Design review of a minibinder against a Hymenobacter SgcJ/EcaC family oxidoreductase

The surface that the binder covered on this Hymenobacter SgcJ/EcaC family oxidoreductase had two main parts. One was a long loop carrying prolines, phenylalanines, asparagines and an arginine. The other was a largely nonpolar patch formed by strands, a short loop and a helix, with another arginine at its edge. All structures and binding effects described here were computational predictions, and none was measured.

Target sequence, possibly a single domain: MPLLALSTFTYGQTKTDEAQINKILDGYMAVDTNTKKLNFDVLLSNSTEDASWVNIVGMHWKGRETMRKAFHAMFEERDMFKNVPFEKKSTTIRFVTPDVAIASVVTHVGEFFPPDGVNRGFNVNPAADEMGTMVFVKKNGKWLFTSGQNTVVDARAVDPMK

Starting binder, 80 residues: MRRRKRSRRELEELLEEVYRELIRFAGEDPDSAMPADEFVLELAGKPIDEMTDDEIFSAAYSIASKKGPAGAFAFLMMIS

Structure prediction before any mutation:
Amino acid sequence: MPLLALSTFTYGQTKTDEAQINKILDGYMAVDTNTKKLNFDVLLSNSTEDASWVNIVGMHWKGRETMRKAFHAMFEERDMFKNVPFEKKSTTIRFVTPDVAIASVVTHVGEFFPPDGVNRGFNVNPAADEMGTMVFVKKNGKWLFTSGQNTVVDARAVDPMK
Amino acid sequence: MRRRKRSRRELEELLEEVYRELIRFAGEDPDSAMPADEFVLELAGKPIDEMTDDEIFSAAYSIASKKGPAGAFAFLMMIS
């Protein structure tokens, strides 16, 4: 098989693979258009059973069902996240192998007002970016989320590579 | 996983603990600092006695957030 034919096949396959992964990523921090609340069903339905999450303060939720319970309790049920925009700003996907990918995802989170969404003047969580590292595996032709970690983008930190 | 709603007493205790932690974070002695109720009055413009439970939560959150985003998030995750 000539090298150019392999490159063309790999490009087409990679584009399809990226589309599948991005569809799953659209389920991360997804705002339901009817309820205006966060919903993680698309992410969870496309996760391995042994998937895990490390949250922004280092809690490690091991297993898809533990993740489901935690996302439900920490985000989906909380009124302070209702009507708050969560917008995927950028995604970078790197294929470590044909069957393993790592996504770097920047999400812009609008300001919100703990605990109930009422602005009291002193209880603002300012709008900010968050960055996730999310690992995907391809099993039987289907991409599945398997590991992720979120962190804060702290504008006070000066990046020495700038 | 089930969320338990905190009583008013528990919220006031949480506020006190978060305030004392902020004072220690600043390198000061909580036992010699301004009392939490005076700090909250300055912060919110309203005494604790006149606050709802959600307002007390908001004050505690605001105090925790003064340590930066990590402090804000730790508080929000701690009470689940």

The binder's third helix lay along the long loop, where its Ser58, Tyr61 and Ser62 made hydrogen bonds, while Leu43 and Ala44 of its second helix rested on target Phe122. Its fourth helix covered the nonpolar patch through Phe73, Leu76 and Met77. Each trial changed the current lead, which at first was this starting design.

Once p.Glu55Met + p.Gly68Trp was introduced in trial 1, the binder was predicted to bind more weakly. Met55 lay against target Arg120 as the glutamate had, but without a complementary charge. Gly68 had grazed target Arg156, whereas the tryptophan found no stable partner. Binder Ala74 gained a contact with target Val57, but binder Phe57, Pro69 and Phe73 lost target Pro114, Val152 and Ile56, respectively, suggesting a shifted fit. Neither change was kept.

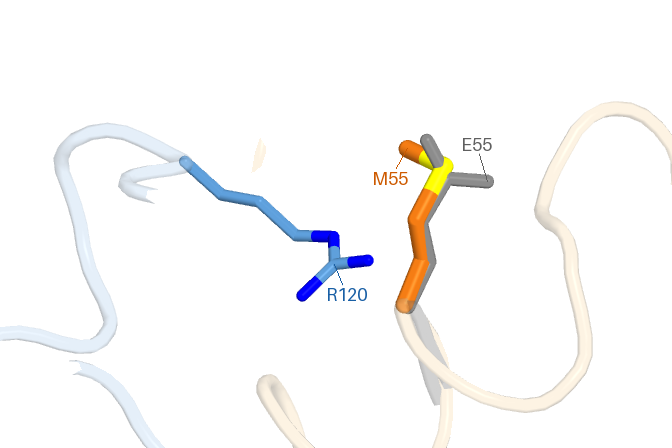
The p.Glu55Met change beside target Arg120, with the old side chain gray, the new one orange and target residues blue, as in all close-ups. Only one of the repeated predictions is pictured each time, with dashes for its possible hydrogen bonds; the description keeps to bonds found in a majority of the models.

Against the current lead, p.Ala74Arg + p.Ser80Asp in trial 2 likely tied on predicted binding. Binder position 74 only brushed target Val57 with either side chain, and Asp80 gave up the serine's marginal contact with target Arg78. Both positions appeared peripheral in this design, and the lead stayed unchanged.

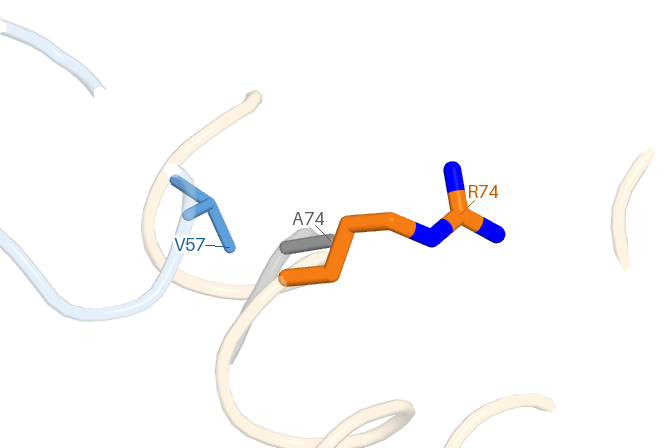
The p.Ala74Arg change beside target Val57.

In trial 3, the computed effect of p.Leu43Ile + p.Ala59Leu on binding was a large reduction. Binder Leu43 had rested on target Phe122, and Ala59 had just reached the same ring. The variant could not be placed reliably on the target and was dropped. Altered branching or added bulk may have crowded the phenylalanine.

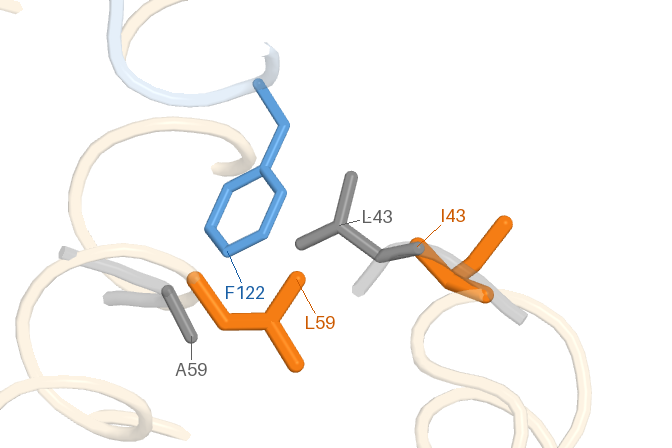
The p.Leu43Ile and p.Ala59Leu changes around target Phe122.

In trial 4, p.Tyr61Ser + p.Met77Val seemed highly unfavorable to modelled binding and was discarded. Binder Tyr61 had contacted target Pro114, Asn123 and Asn125, hydrogen bonding to the last, while Met77 had reached target Val57, Met59, Met74 and Phe75. No dependable complex emerged, plausibly because shorter side chains left gaps on both parts of the surface.

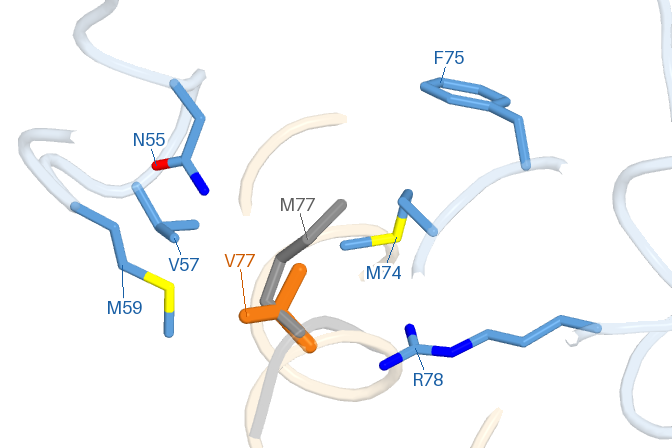
The p.Met77Val change among target Val57, Met59, Met74 and Phe75.

Relative to the current lead, p.Leu43Tyr + p.Ser80Gln in trial 5 made the predicted interaction much weaker. The changes replaced the leucine on target Phe122 and the serine at the fringe of target Arg78, and the binder's position became uncertain. A tyrosine may have been too bulky beside Phe122, though the glutamine could not be excluded as a cause. The lead stood.

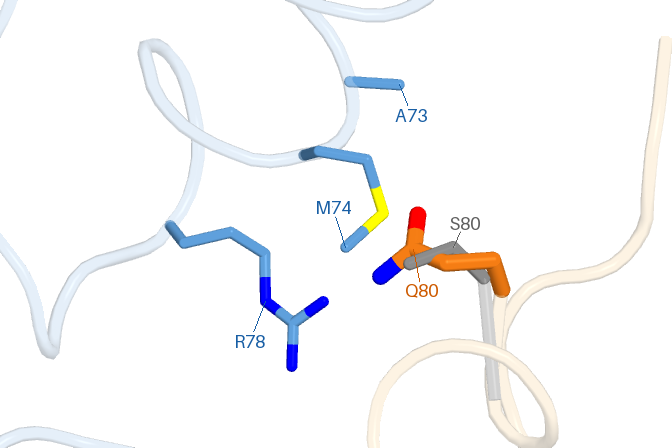
The p.Ser80Gln change near target Ala73, Met74 and Arg78.

With p.Glu55Tyr + p.Leu76Val introduced in trial 6, the model became a far weaker binder and was set aside. Tyr55 retained target Arg120 and added Phe122, but carried no negative charge. Binder Leu76 had touched target Met80, Phe112 and Pro114 and made a backbone hydrogen bond to Arg78; valine kept only Met80. Its shorter reach was a plausible cause, alongside the missing charge.

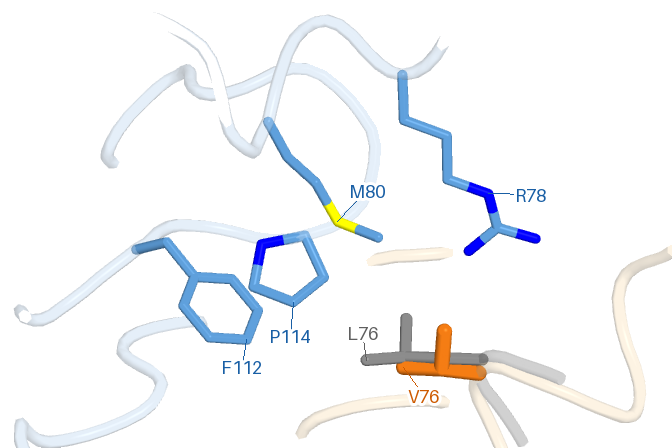
The p.Leu76Val change among target Arg78, Met80, Phe112 and Pro114.

Against the current lead, p.Ala44Gly + p.Glu55Gly in trial 7 likely lost heavily on computed binding. The glycines removed the side chains that had met target Phe122 and Arg120, respectively, and no trustworthy arrangement was found. Glycine also tends to destabilize helices, which may have compounded the loss. Both changes were rejected.

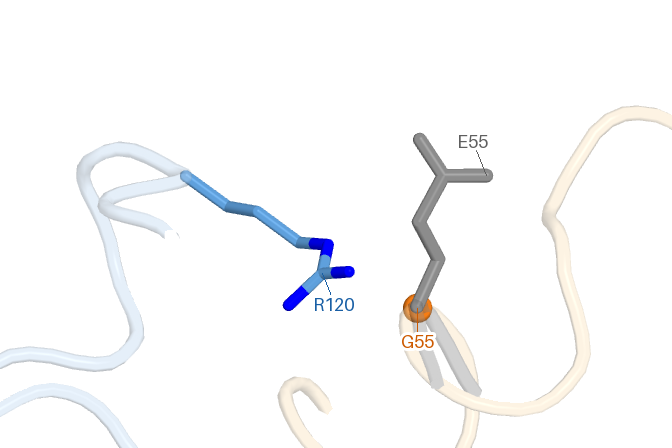
The p.Glu55Gly change beside target Arg120.

The predicted effect of p.Arg2Ser + p.Phe57Tyr on binding in trial 8 was an improvement. Neither residue at binder position 2 held a lasting contact. Tyr57 stayed on target Pro115, an aromatic ring suiting the proline's face, but gave up the phenylalanine's contact with Pro114. Elsewhere, binder Phe73 gained target Asn55, Val57 and Phe75, and binder Arg3 no longer sat close to the like-charged target Arg78. The benefit may therefore have been indirect. This variant became the current lead.

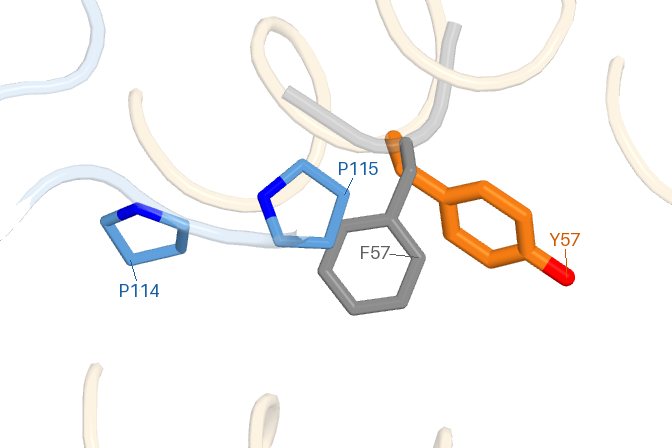
The p.Phe57Tyr change beside target Pro114 and Pro115.

When placed in the current lead in trial 9, p.Arg3Tyr + p.Ala70Thr seemed favorable to predicted binding. Binder position 3 traded a salt bridge with target Glu77 for packing on Pro115. Ala70 had only skimmed target Ile56 and Val57, whereas the larger threonine settled against Ile56. The new packing apparently outweighed both the lost salt bridge and a lost contact between binder Pro69 and target Asp154. Both changes were carried forward.

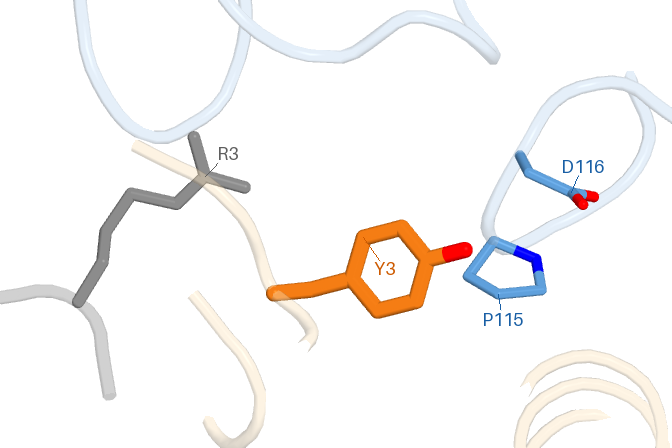
The p.Arg3Tyr change near target Pro115 and Asp116, with the old binder superimposed on the new pose.

Relative to the current lead, p.Tyr57Glu + p.Pro69Phe in trial 10 made the modelled interaction much weaker. Glu57 kept target Pro115 and formed a salt bridge with Arg78, Phe69 added target Ile56 to the proline's contact with Val152, and binder Ile79 gained a backbone hydrogen bond to target Arg78. However, binder Tyr3 left target Pro115. The added contacts evidently did not compensate, perhaps for lost aromatic cover on Pro115 or lost proline rigidity at the start of the fourth helix. The lead was retained.

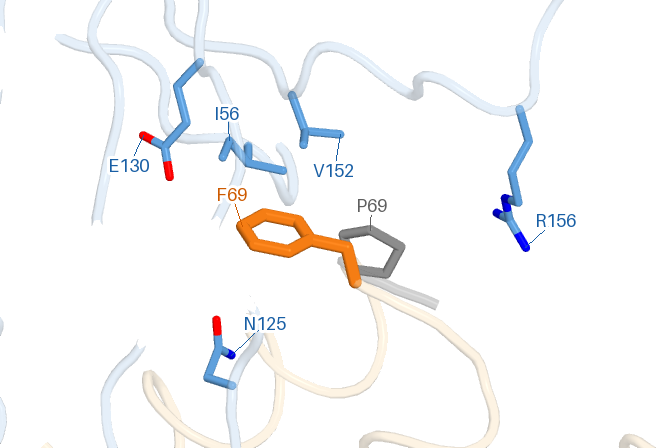
The p.Pro69Phe change near target Ile56, Val152 and Arg156.

Once p.Arg4Glu + p.Ser80Lys was introduced in trial 11, the binder was expected to bind less tightly. Glu4 lost the arginine's faint contact with target Asp116. In this lead, binder Ser80 touched target Met74 and hydrogen bonded to Arg78; lysine kept only Met74. Both changes also brought a charge matching that of the former partner, which may have contributed. Neither was adopted.

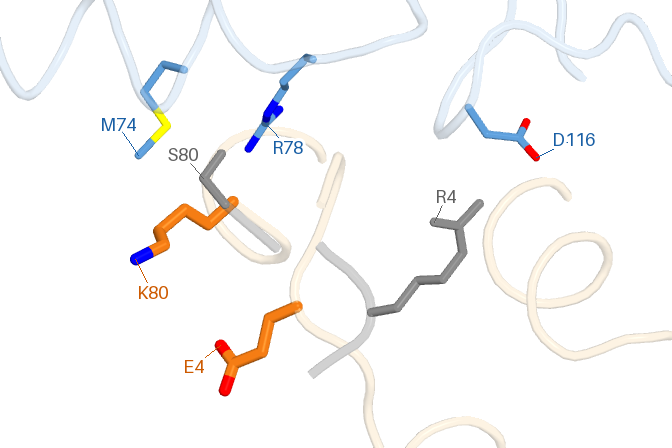
The p.Arg4Glu and p.Ser80Lys changes with target Met74, Arg78 and Asp116.

Against the current lead, p.Ala44Leu + p.Tyr61Asp in trial 12 likely lost by a wide margin on predicted binding, and it was abandoned. The complex could not be modelled with confidence. Leucine may have overfilled the alanine's place against target Phe122, while aspartate lacked the ring and reach with which the tyrosine had spanned target Pro114, Asn123 and Asn125.

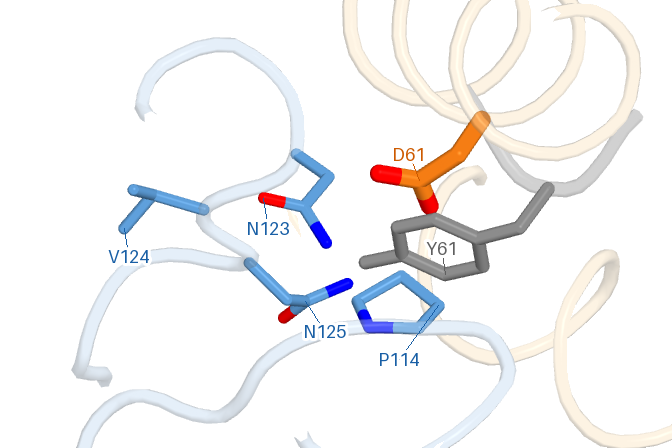
The p.Tyr61Asp change near target Pro114, Asn123 and Asn125.

In trial 13, the computed effect of p.Met1Tyr + p.Asp54Met on binding was a reduction. Binder position 1 remained in glancing contact with target Glu77. Met54 removed a like-charge pairing with target Asp116 and packed on Pro115, Asp116 and Arg120, while binder Leu76 lost target Pro114. Apart from that loss, the contacts offered little explanation. The lead was unchanged.

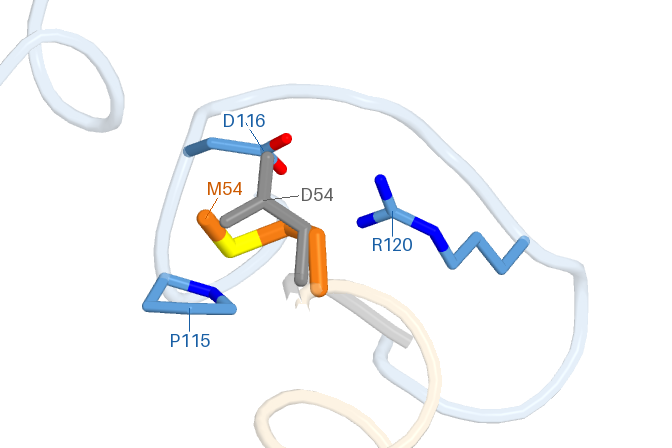
The p.Asp54Met change beside target Pro115, Asp116 and Arg120.

In trial 14, p.Ile79Val + p.Ser80Asp seemed unfavorable to modelled binding and was not kept. Val79 lost the isoleucine's light contacts with target Arg78 and Pro115, and Asp80 lost both target Met74 and the hydrogen bond to Arg78. A new salt bridge between binder Arg4 and target Asp79 did not make up the difference. The same aspartate had been tolerated in trial 2, possibly because the serine then had little to lose.

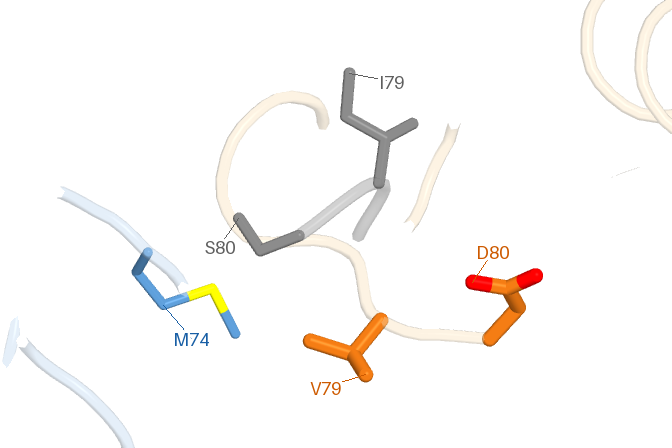
The p.Ile79Val and p.Ser80Asp changes near target Met74, with the old binder superimposed on the new pose.

Relative to the current lead, p.Met1Arg + p.Glu55Arg in trial 15 made the predicted interaction far weaker, and it was rejected. Binder Met1 had only grazed target Glu77, but Glu55 had lain against target Arg120. No reliable placement remained, possibly because the charge reversal set two arginines side by side.

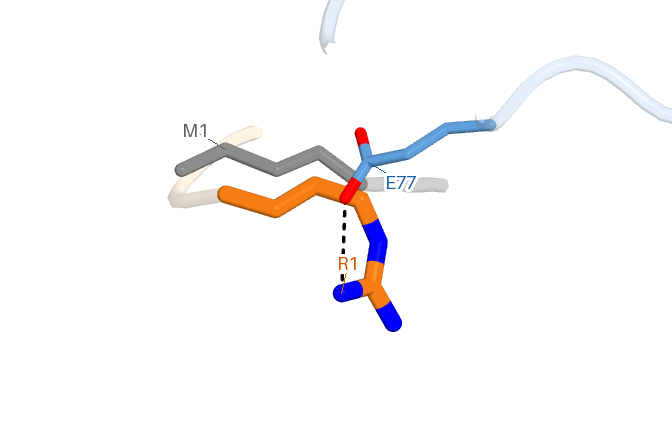
The p.Met1Arg change near target Glu77.

With p.Arg4Ala + p.Pro69Phe introduced in trial 16, the design was predicted to be a much weaker binder and was dropped. Ala4 lost the slight contact with target Asp116, while Phe69 kept target Val152 and added Ala128. This phenylalanine had also featured in the large loss of trial 10, which suggested, without isolating it, that the proline's shape mattered more than extra packing.

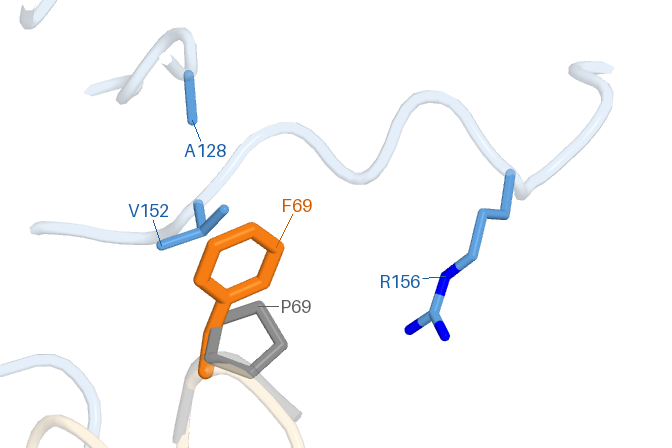
The p.Pro69Phe change near target Ala128, Val152 and Arg156.

The best design overall came from trial 9 and carried p.Arg2Ser + p.Arg3Tyr + p.Phe57Tyr + p.Ala70Thr. Its predicted binding was far better than the starting design's, and its interface was modelled with confidence.

Final binder: MSYRKRSRRELEELLEEVYRELIRFAGEDPDSAMPADEFVLELAGKPIDEMTDDEIYSAAYSIASKKGPTGAFAFLMMIS

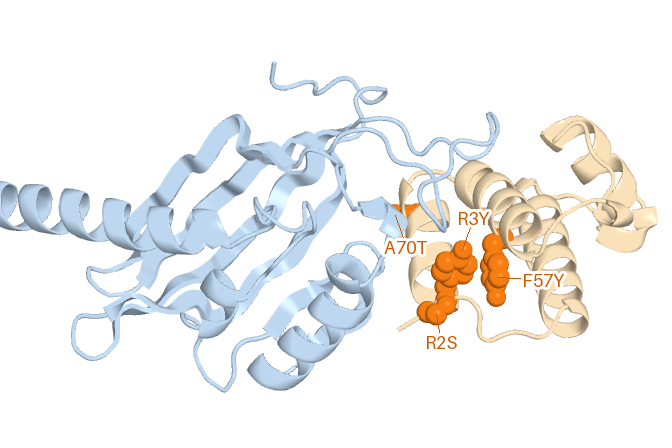
The final complex, with the target pale blue, the binder pale orange and side chains that differ from the start shown as orange spheres.

Because changes always came in pairs, preferences at single positions remained inferences. Along the target's long loop, the predictions favored aromatic binder residues at 3 and 57 on Pro115, Tyr61 against Pro114, Asn123 and Asn125, and Glu55 beside Arg120. Around target Phe122 they favored the binder's original Leu43, Ala44 and Ala59. Binder Ser58 and Ser62 supplied hydrogen bonds to this loop, although neither was varied.

On the nonpolar patch, the predictions favored binder Pro69 on target Val152, Thr70 on Ile56, the long hydrophobic Leu76 and Met77 on the target's methionines, and a small polar Ser80 bonding to Arg78. Binder Phe73, also never varied, contacted target Asn55, Ile56, Val57 and Phe75. The predictions argued against crowding target Phe122, shortening binder residues 61, 76 or 77, removing the acid at 55, or putting a large ring at 69, even where a change added contacts.